The starting design was a 125-residue nanobody that sat mainly against a helical face of its target, an HTH cro/C1-type domain-containing protein from Pseudomonadota (the sequence may cover just one domain). Every structure and binding outcome described here was predicted by computation, not measured.

Target sequence: MITGSQCRAARALIDFSRERLAISAGVSIETIVHFERKLAKPSEDDVFALQSALETAGAVFISDNGRGIGVRLKFTKSEAKRISILENEGGIVASDRVP

Starting nanobody: QVQLVESGGGVVQTGDSLMLSCTVSGHDFSASHMGWFRQTPRKQREFVAAIGNGGTATIYGNSVKGRFTVSRDNAKNMVYLRMNSLKPEDTAVYFCAVLEGLSPRIRRPETYDYWGQGTQVTVSS

In silico complex, binder last:
């Protein structure tokens, strides 16, 4: 489950106001404010709804695995393909094999 | 047309582990939230677990928290329920369900759009 800091960071990345997130998740604005400011811990159901709304809008949350906690934007299918192509084309395999 | 097929049910003994699977077809699985519910003959469907479309948001019913784990594999269009430390009280028909939209009422069966046929789990003493 995400933290209040991750919620605030994700809203910034996807350019969501608290109002827009409240409508999308079905959670009150006050709940979001208190969550993001660490003033109160929302119910698990509210955190699930907030996280689900943010993920649907394109946020990807990075779990703590000893390297930190974070959030990034989801690559589109087209962007993921272009990155994969650049990695392969930047690979020396094709260039090195041509006489 | 959305189809959900549960598998992995059976008869086990108290203390055993079991893993249920649910295959989802005819739908954009990666955009959907998934739930597990269970039902005994004289009771309403009881919420067991839910997992968000991103695969990291999870919620568990109080009676299974700490014993059951929900997970999903979006590449295979599958959702899983690993059940540890099974008790006779866990005996039920287990259903997977799809929720296409966003809803704060994830624990309510009425919120879910599509249901599987169910798989029987029987835990012997």

Residues are numbered sequentially along each chain, without an antibody numbering scheme.

The binder's CDR2 lay along the target helix running through Glu44 to Thr56. Binder Asn53 hydrogen-bonded to target Thr56, and the binder's own Thr56 to target Gln51 and Glu55. Binder Ala57 rested on target Phe48 and Gln51, and binder Ile59 on target Met1, Glu44, Asp45 and Phe48. In CDR1, His33 met target Ser52.

From CDR3, Leu102 touched target Ser24, Ser52 and Ala53, Ile106 touched target Phe48, and Arg107 formed salt bridges with target Glu44 and Asp45. Framework Lys65 also paired with that glutamate. Each candidate made one binder substitution in the working design, the best found up to that point.

## Candidate 1: Leu102→Phe

Leu102→Phe in CDR3 weakened the modelled interaction. The ring kept leucine's contacts with target Ser24, Ser52 and Ala53 and also reached target Thr56. A rigid aromatic group may have fitted these small residues less comfortably, though the contacts showed no obvious fault. Leucine stayed.

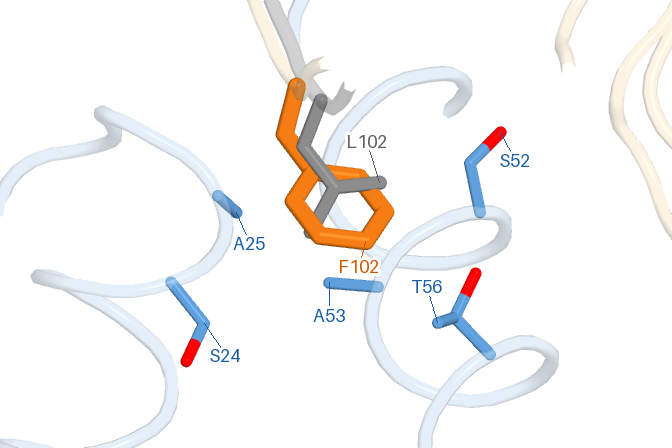
Leu102→Phe near target Ser24, Ser52, Ala53 and Thr56, with the old side chain gray, the new one orange and target residues blue. The close-ups each come from a single predicted structure, whose polar contacts are dashed; the text counts only contacts that most of the models share.

## Candidate 2: Asn53→Met

With Asn53→Met in CDR2, the design was more likely to bind, by the model. Asparagine's hydrogen bond to target Thr56 gave way to methionine lying against target Glu55 and Thr56. Polar residues also have carbon surfaces, and covering these with a flexible, nonpolar chain was apparently worth more than the bond. Met53 entered the working design.

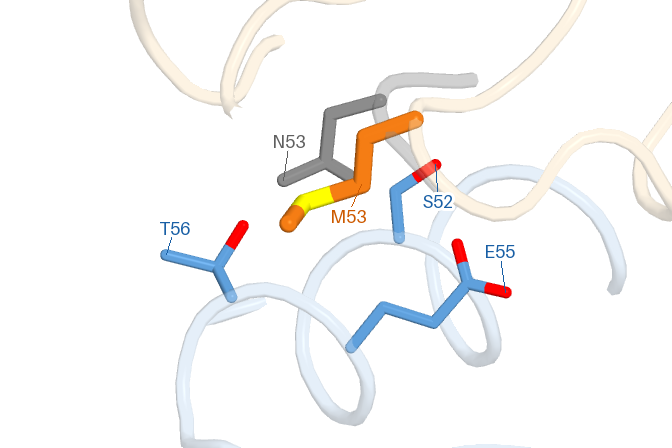
Asn53→Met beside target Ser52, Glu55 and Thr56.

## Candidate 3: Ala57→Val

Ala57→Val in CDR2 was inferior by the score. Valine still touched target Phe48 and Gln51, as alanine had, and added target Met1. Nothing in these contacts explained the decline, and alanine was retained.

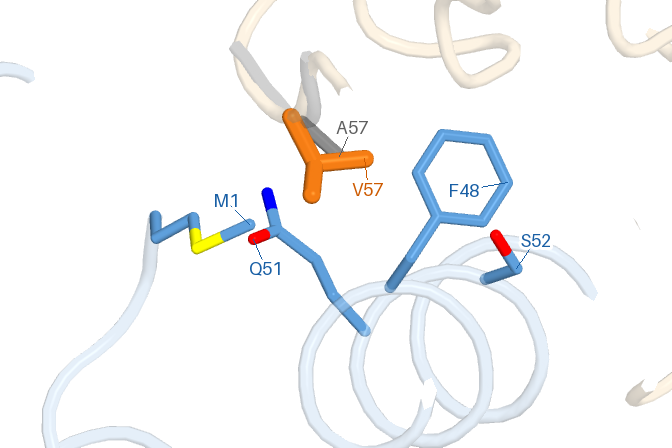
Ala57→Val among target Met1, Phe48, Gln51 and Ser52.

## Candidate 4: Gly54→Pro

The modelled interaction became far weaker with Gly54→Pro in CDR2. In the working design, glycine's backbone hydrogen-bonded to target Glu55, whereas proline merely leaned on that residue. Binder Thr56 gained a hydrogen bond to Glu55, but binder Met53 lost touch with it, and binder Ala50 left target Phe48. Proline has no backbone NH and restricts loop shape, either of which could account for the damage. Glycine was kept.

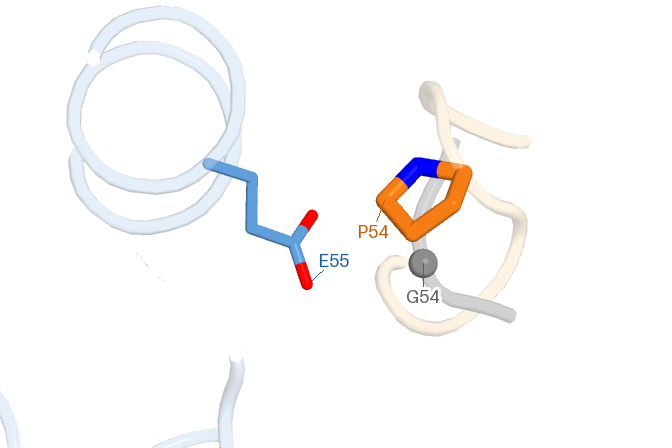
Gly54→Pro next to target Glu55.

## Candidate 5: Thr58→Ser

Thr58→Ser in CDR2 left the modelled interaction about the same. Both side chains only grazed target Met1 and Phe48, so threonine's extra methyl group probably contributed little. The working design kept threonine.

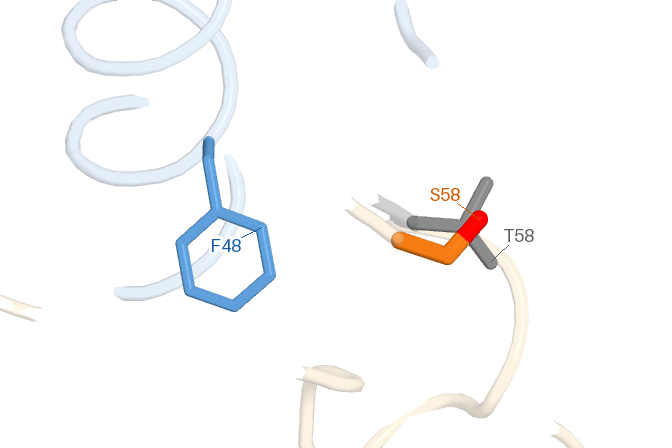
Thr58→Ser near target Phe48.

## Candidate 6: Met53→Ser

Met53→Ser made the design less likely to bind, by the model. Where methionine had covered target Glu55 and Thr56, serine scarcely reached Glu55. Together with the asparagine comparison, this suggested that the position benefited from length and nonpolar surface. Methionine remained.

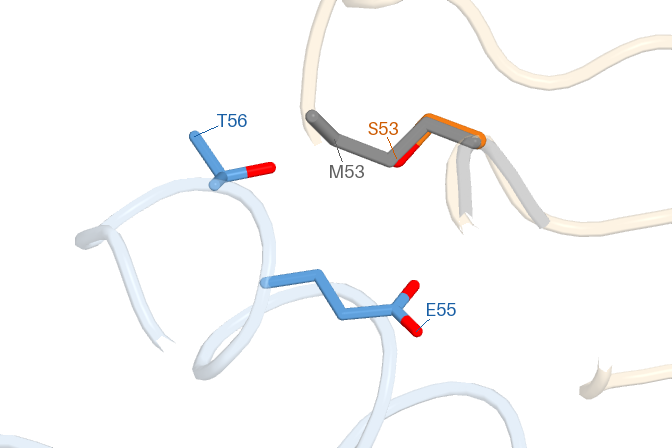
Met53→Ser beside target Glu55 and Thr56.

## Candidate 7: Ile59→Val

Ile59→Val in CDR2 strengthened the modelled interaction. Isoleucine had been touching target Glu44, Asp45 and Phe48. Valine held on to Glu44 and Phe48, while binder Ile106 took up contact with Asp45. Removing one carbon may have let CDR2 and CDR3 settle together more neatly against the helix. Val59 was carried forward.

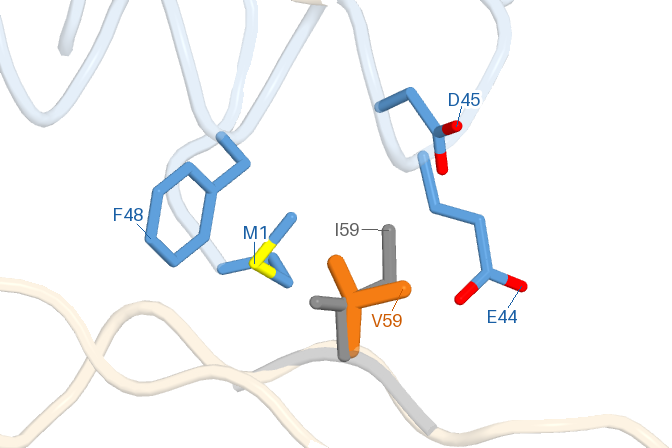
Ile59→Val with target Met1, Glu44, Asp45 and Phe48.

## Candidate 8: Ser103→Phe

Ser103→Phe in CDR3 proved inferior by the score. Serine had only brushed target Ala25 and Ala49, whereas phenylalanine spread over target Ile23, Ser24, Ala25 and Gly26. Binder His33 and Pro104 also gained contact with target Phe48. However, binder Leu102 came away from target Ser24, Ser52 and Ala53, suggesting that the ring won its place by displacing a useful neighbor. Serine stayed.

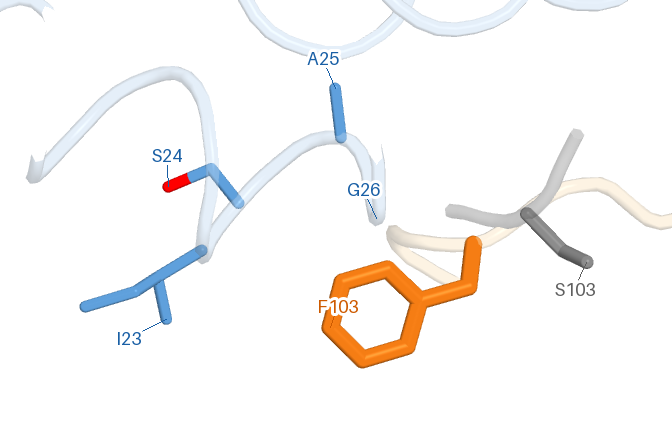
Ser103→Phe against target Ile23, Ser24, Ala25 and Gly26.

## Candidate 9: Arg107→Tyr

After Arg107→Tyr in CDR3, the design was much less likely to bind, by the model. Tyrosine hydrogen-bonded to target Glu44 and still rested on target Asp45, but being neutral it could not replace arginine's salt bridges to them.

Binder Ala50 and Val59 also left target Phe48, and binder Leu102 left target Ser24. New contacts from binder His33 to Phe48 and Val59 to target Met1 did not compensate, nor did a backbone hydrogen bond from binder Ile106 to Asp45. The positive charge probably anchored the loop on this acidic patch, and arginine was retained.

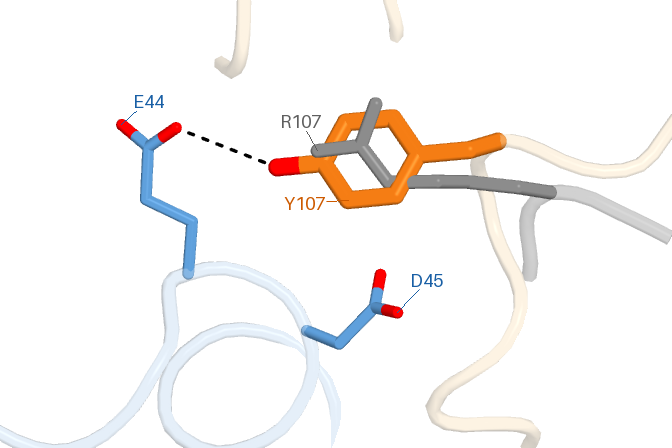
Arg107→Tyr facing target Glu44 and Asp45.

## Candidate 10: Ala57→Ile

Ala57→Ile was roughly equivalent by the score. Like valine earlier, isoleucine added target Met1 to alanine's contacts with target Phe48 and Gln51, and this time binder His33 reached Phe48 too. Because the larger isoleucine was tolerated, simple crowding was a poor explanation for valine's result, although the working design had changed in between. Neither improved on alanine, which stayed.

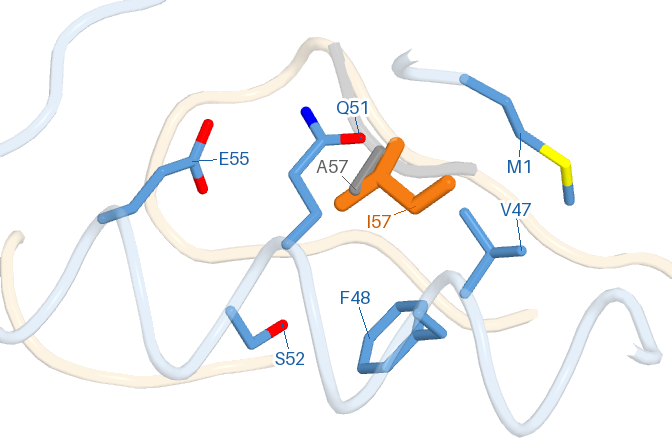
Ala57→Ile among target Met1, Phe48, Gln51, Ser52 and Glu55.

## Candidate 11: Pro104→Asn

By the model, Pro104→Asn in CDR3 left the design about as likely to bind. Proline had nestled against target Gly26 and Ala49, while asparagine instead hydrogen-bonded to target Asp46. The nonpolar contact and the polar bond seemed to be of similar value, and proline was kept.

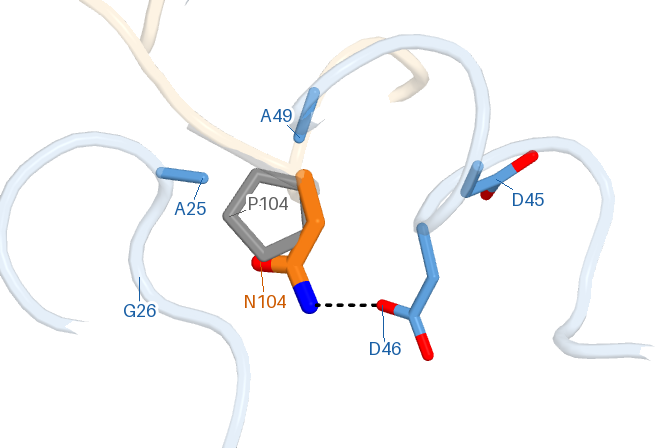
Pro104→Asn near target Gly26, Asp45, Asp46 and Ala49.

## Candidate 12: Thr56→Ser

The modelled interaction hardly changed with Thr56→Ser in the binder's CDR2. Serine preserved the hydrogen bond to target Gln51 and added a backbone-to-backbone one with target Met1. The hydroxyl group common to both residues plausibly did the useful work, while a bond to a potentially mobile chain end added little. Threonine remained.

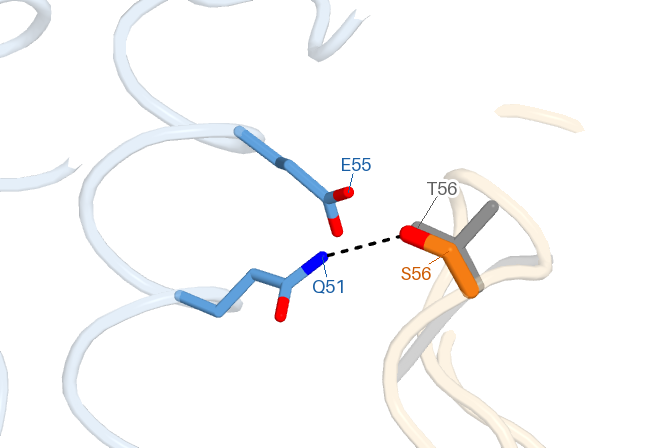
Binder Thr56→Ser beside target Gln51 and Glu55.

## Candidate 13: Ile51→Val

Ile51→Val in CDR2 gave a weaker modelled interaction. Either residue made only glancing contact with target Phe48, but with valine, binder Ile106 lost its contact with target Asp45. The effect was probably indirect, with isoleucine helping to support the binding loops. It stayed in the working design.

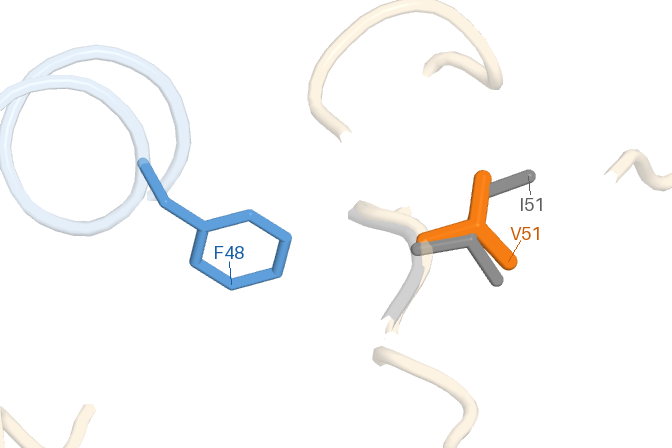
Ile51→Val near target Phe48.

## Candidate 14: Ala50→Glu

Ala50→Glu in CDR2 was far inferior by the score. Glutamate touched target Phe48 as alanine had, but brought a negative charge to a hydrophobic ring on an already acidic face, which was probably costly.

The surrounding interface rearranged. Binder His33 gained a hydrogen bond to target Ser52, binder Ser103 reached Phe48, and binder Arg105 formed a salt bridge with target Asp46. Meanwhile, binder Gly54 lost its backbone bond to target Glu55, and binder Val59 and Pro104 parted from target Glu44 and Gly26, respectively. The substitution was not adopted.

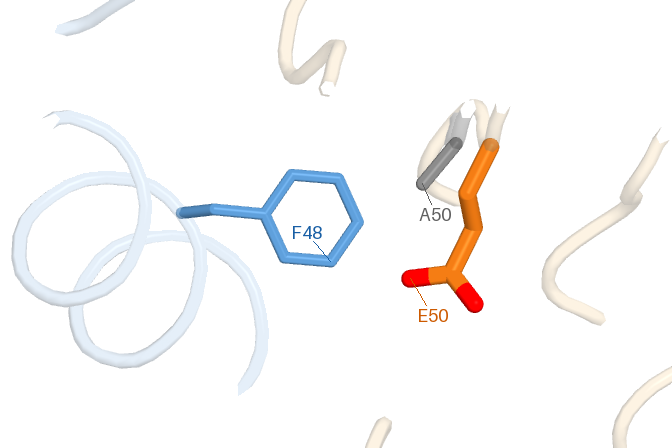
Ala50→Glu against target Phe48.

## Candidate 15: Thr56→Trp

Replacing the binder's threonine through Thr56→Trp made binding less likely, by the model. Tryptophan lay across target Met1, Ile2, Gln6, Phe61 and Ser63, but the hydrogen bond to target Gln51 disappeared, as did the backbone bond from binder Gly54 to target Glu55. The broader surface apparently did not repay those losses, consistent with serine having kept the Gln51 bond at no cost. Threonine was retained.

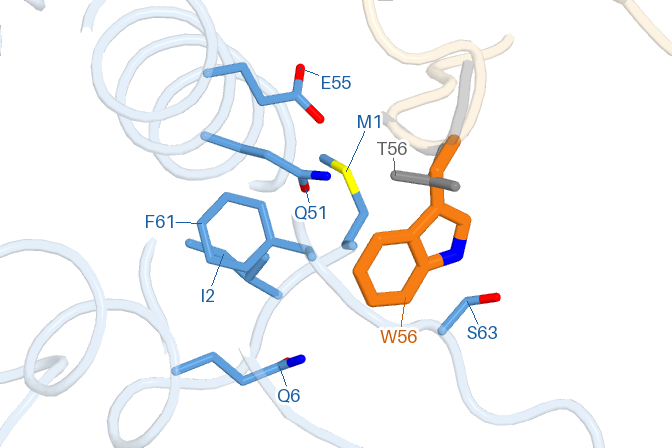
Binder Thr56→Trp with target Met1, Ile2, Gln6, Gln51, Glu55, Phe61 and Ser63.

## Candidate 16: Ala50→Val

Ala50→Val was superior by the score. Valine kept alanine's contact with target Phe48, and binder His33 now met the ring as well. Unlike glutamate, valine added bulk without charge and probably enclosed the aromatic side chain more snugly. Val50 joined the working design.

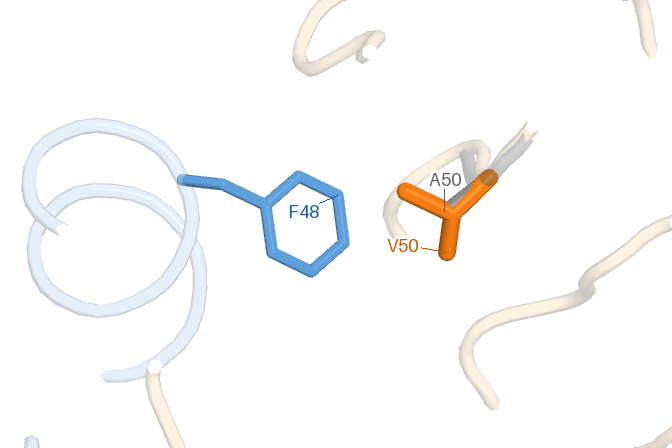
Ala50→Val against target Phe48.

## The resulting design

The best design overall carried Ala50→Val, Asn53→Met and Ile59→Val, all in CDR2. It was far more likely to bind than the starting nanobody, by the model, and its interface was predicted with confidence.

Final nanobody: QVQLVESGGGVVQTGDSLMLSCTVSGHDFSASHMGWFRQTPRKQREFVAVIGMGGTATVYGNSVKGRFTVSRDNAKNMVYLRMNSLKPEDTAVYFCAVLEGLSPRIRRPETYDYWGQGTQVTVSS

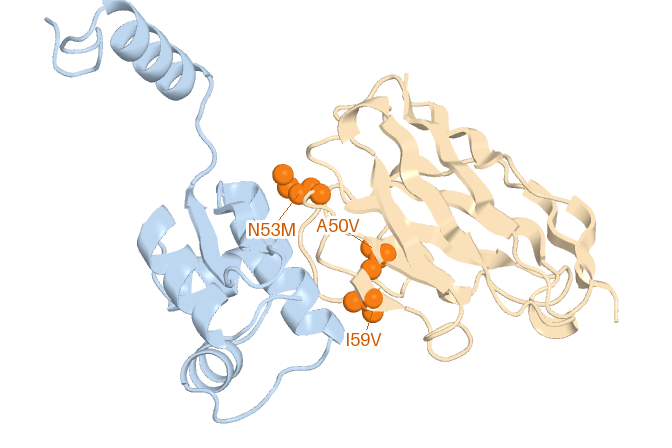
The whole final complex, with the target pale blue, the binder pale orange and side chains that differ from the start as orange spheres.

## What this target wanted from a binder

The predictions favored a close, uncharged enclosure for target Phe48, formed by binder His33, Val50, Ala57, Val59 and Ile106. Valine was preferred at 50 and 59, while alanine sufficed at 57. For the acidic target pair Glu44 and Asp45, they favored positive charge, supplied by binder Arg107 alongside Lys65, which was never varied.

Farther along the helix, they favored a long nonpolar side chain at binder position 53 over target Glu55 and Thr56, glycine at 54 for its backbone bond to Glu55, and a small hydroxyl residue at 56 for target Gln51. Leucine at binder position 102 suited target Ser24, Ser52 and Ala53, and isoleucine at 51 seemed to give indirect support. Binder positions 58 and 104 tolerated the alternatives tried.

The changes most to avoid were glutamate at binder position 50, proline at 54 and loss of the charge at 107. Aromatic rings at 56, 102 and 103 also reached more of the target while weakening predicted binding. The predictions favored refining the fit around the helix while preserving its salt bridges and the hydrogen bonds from binder positions 54 and 56.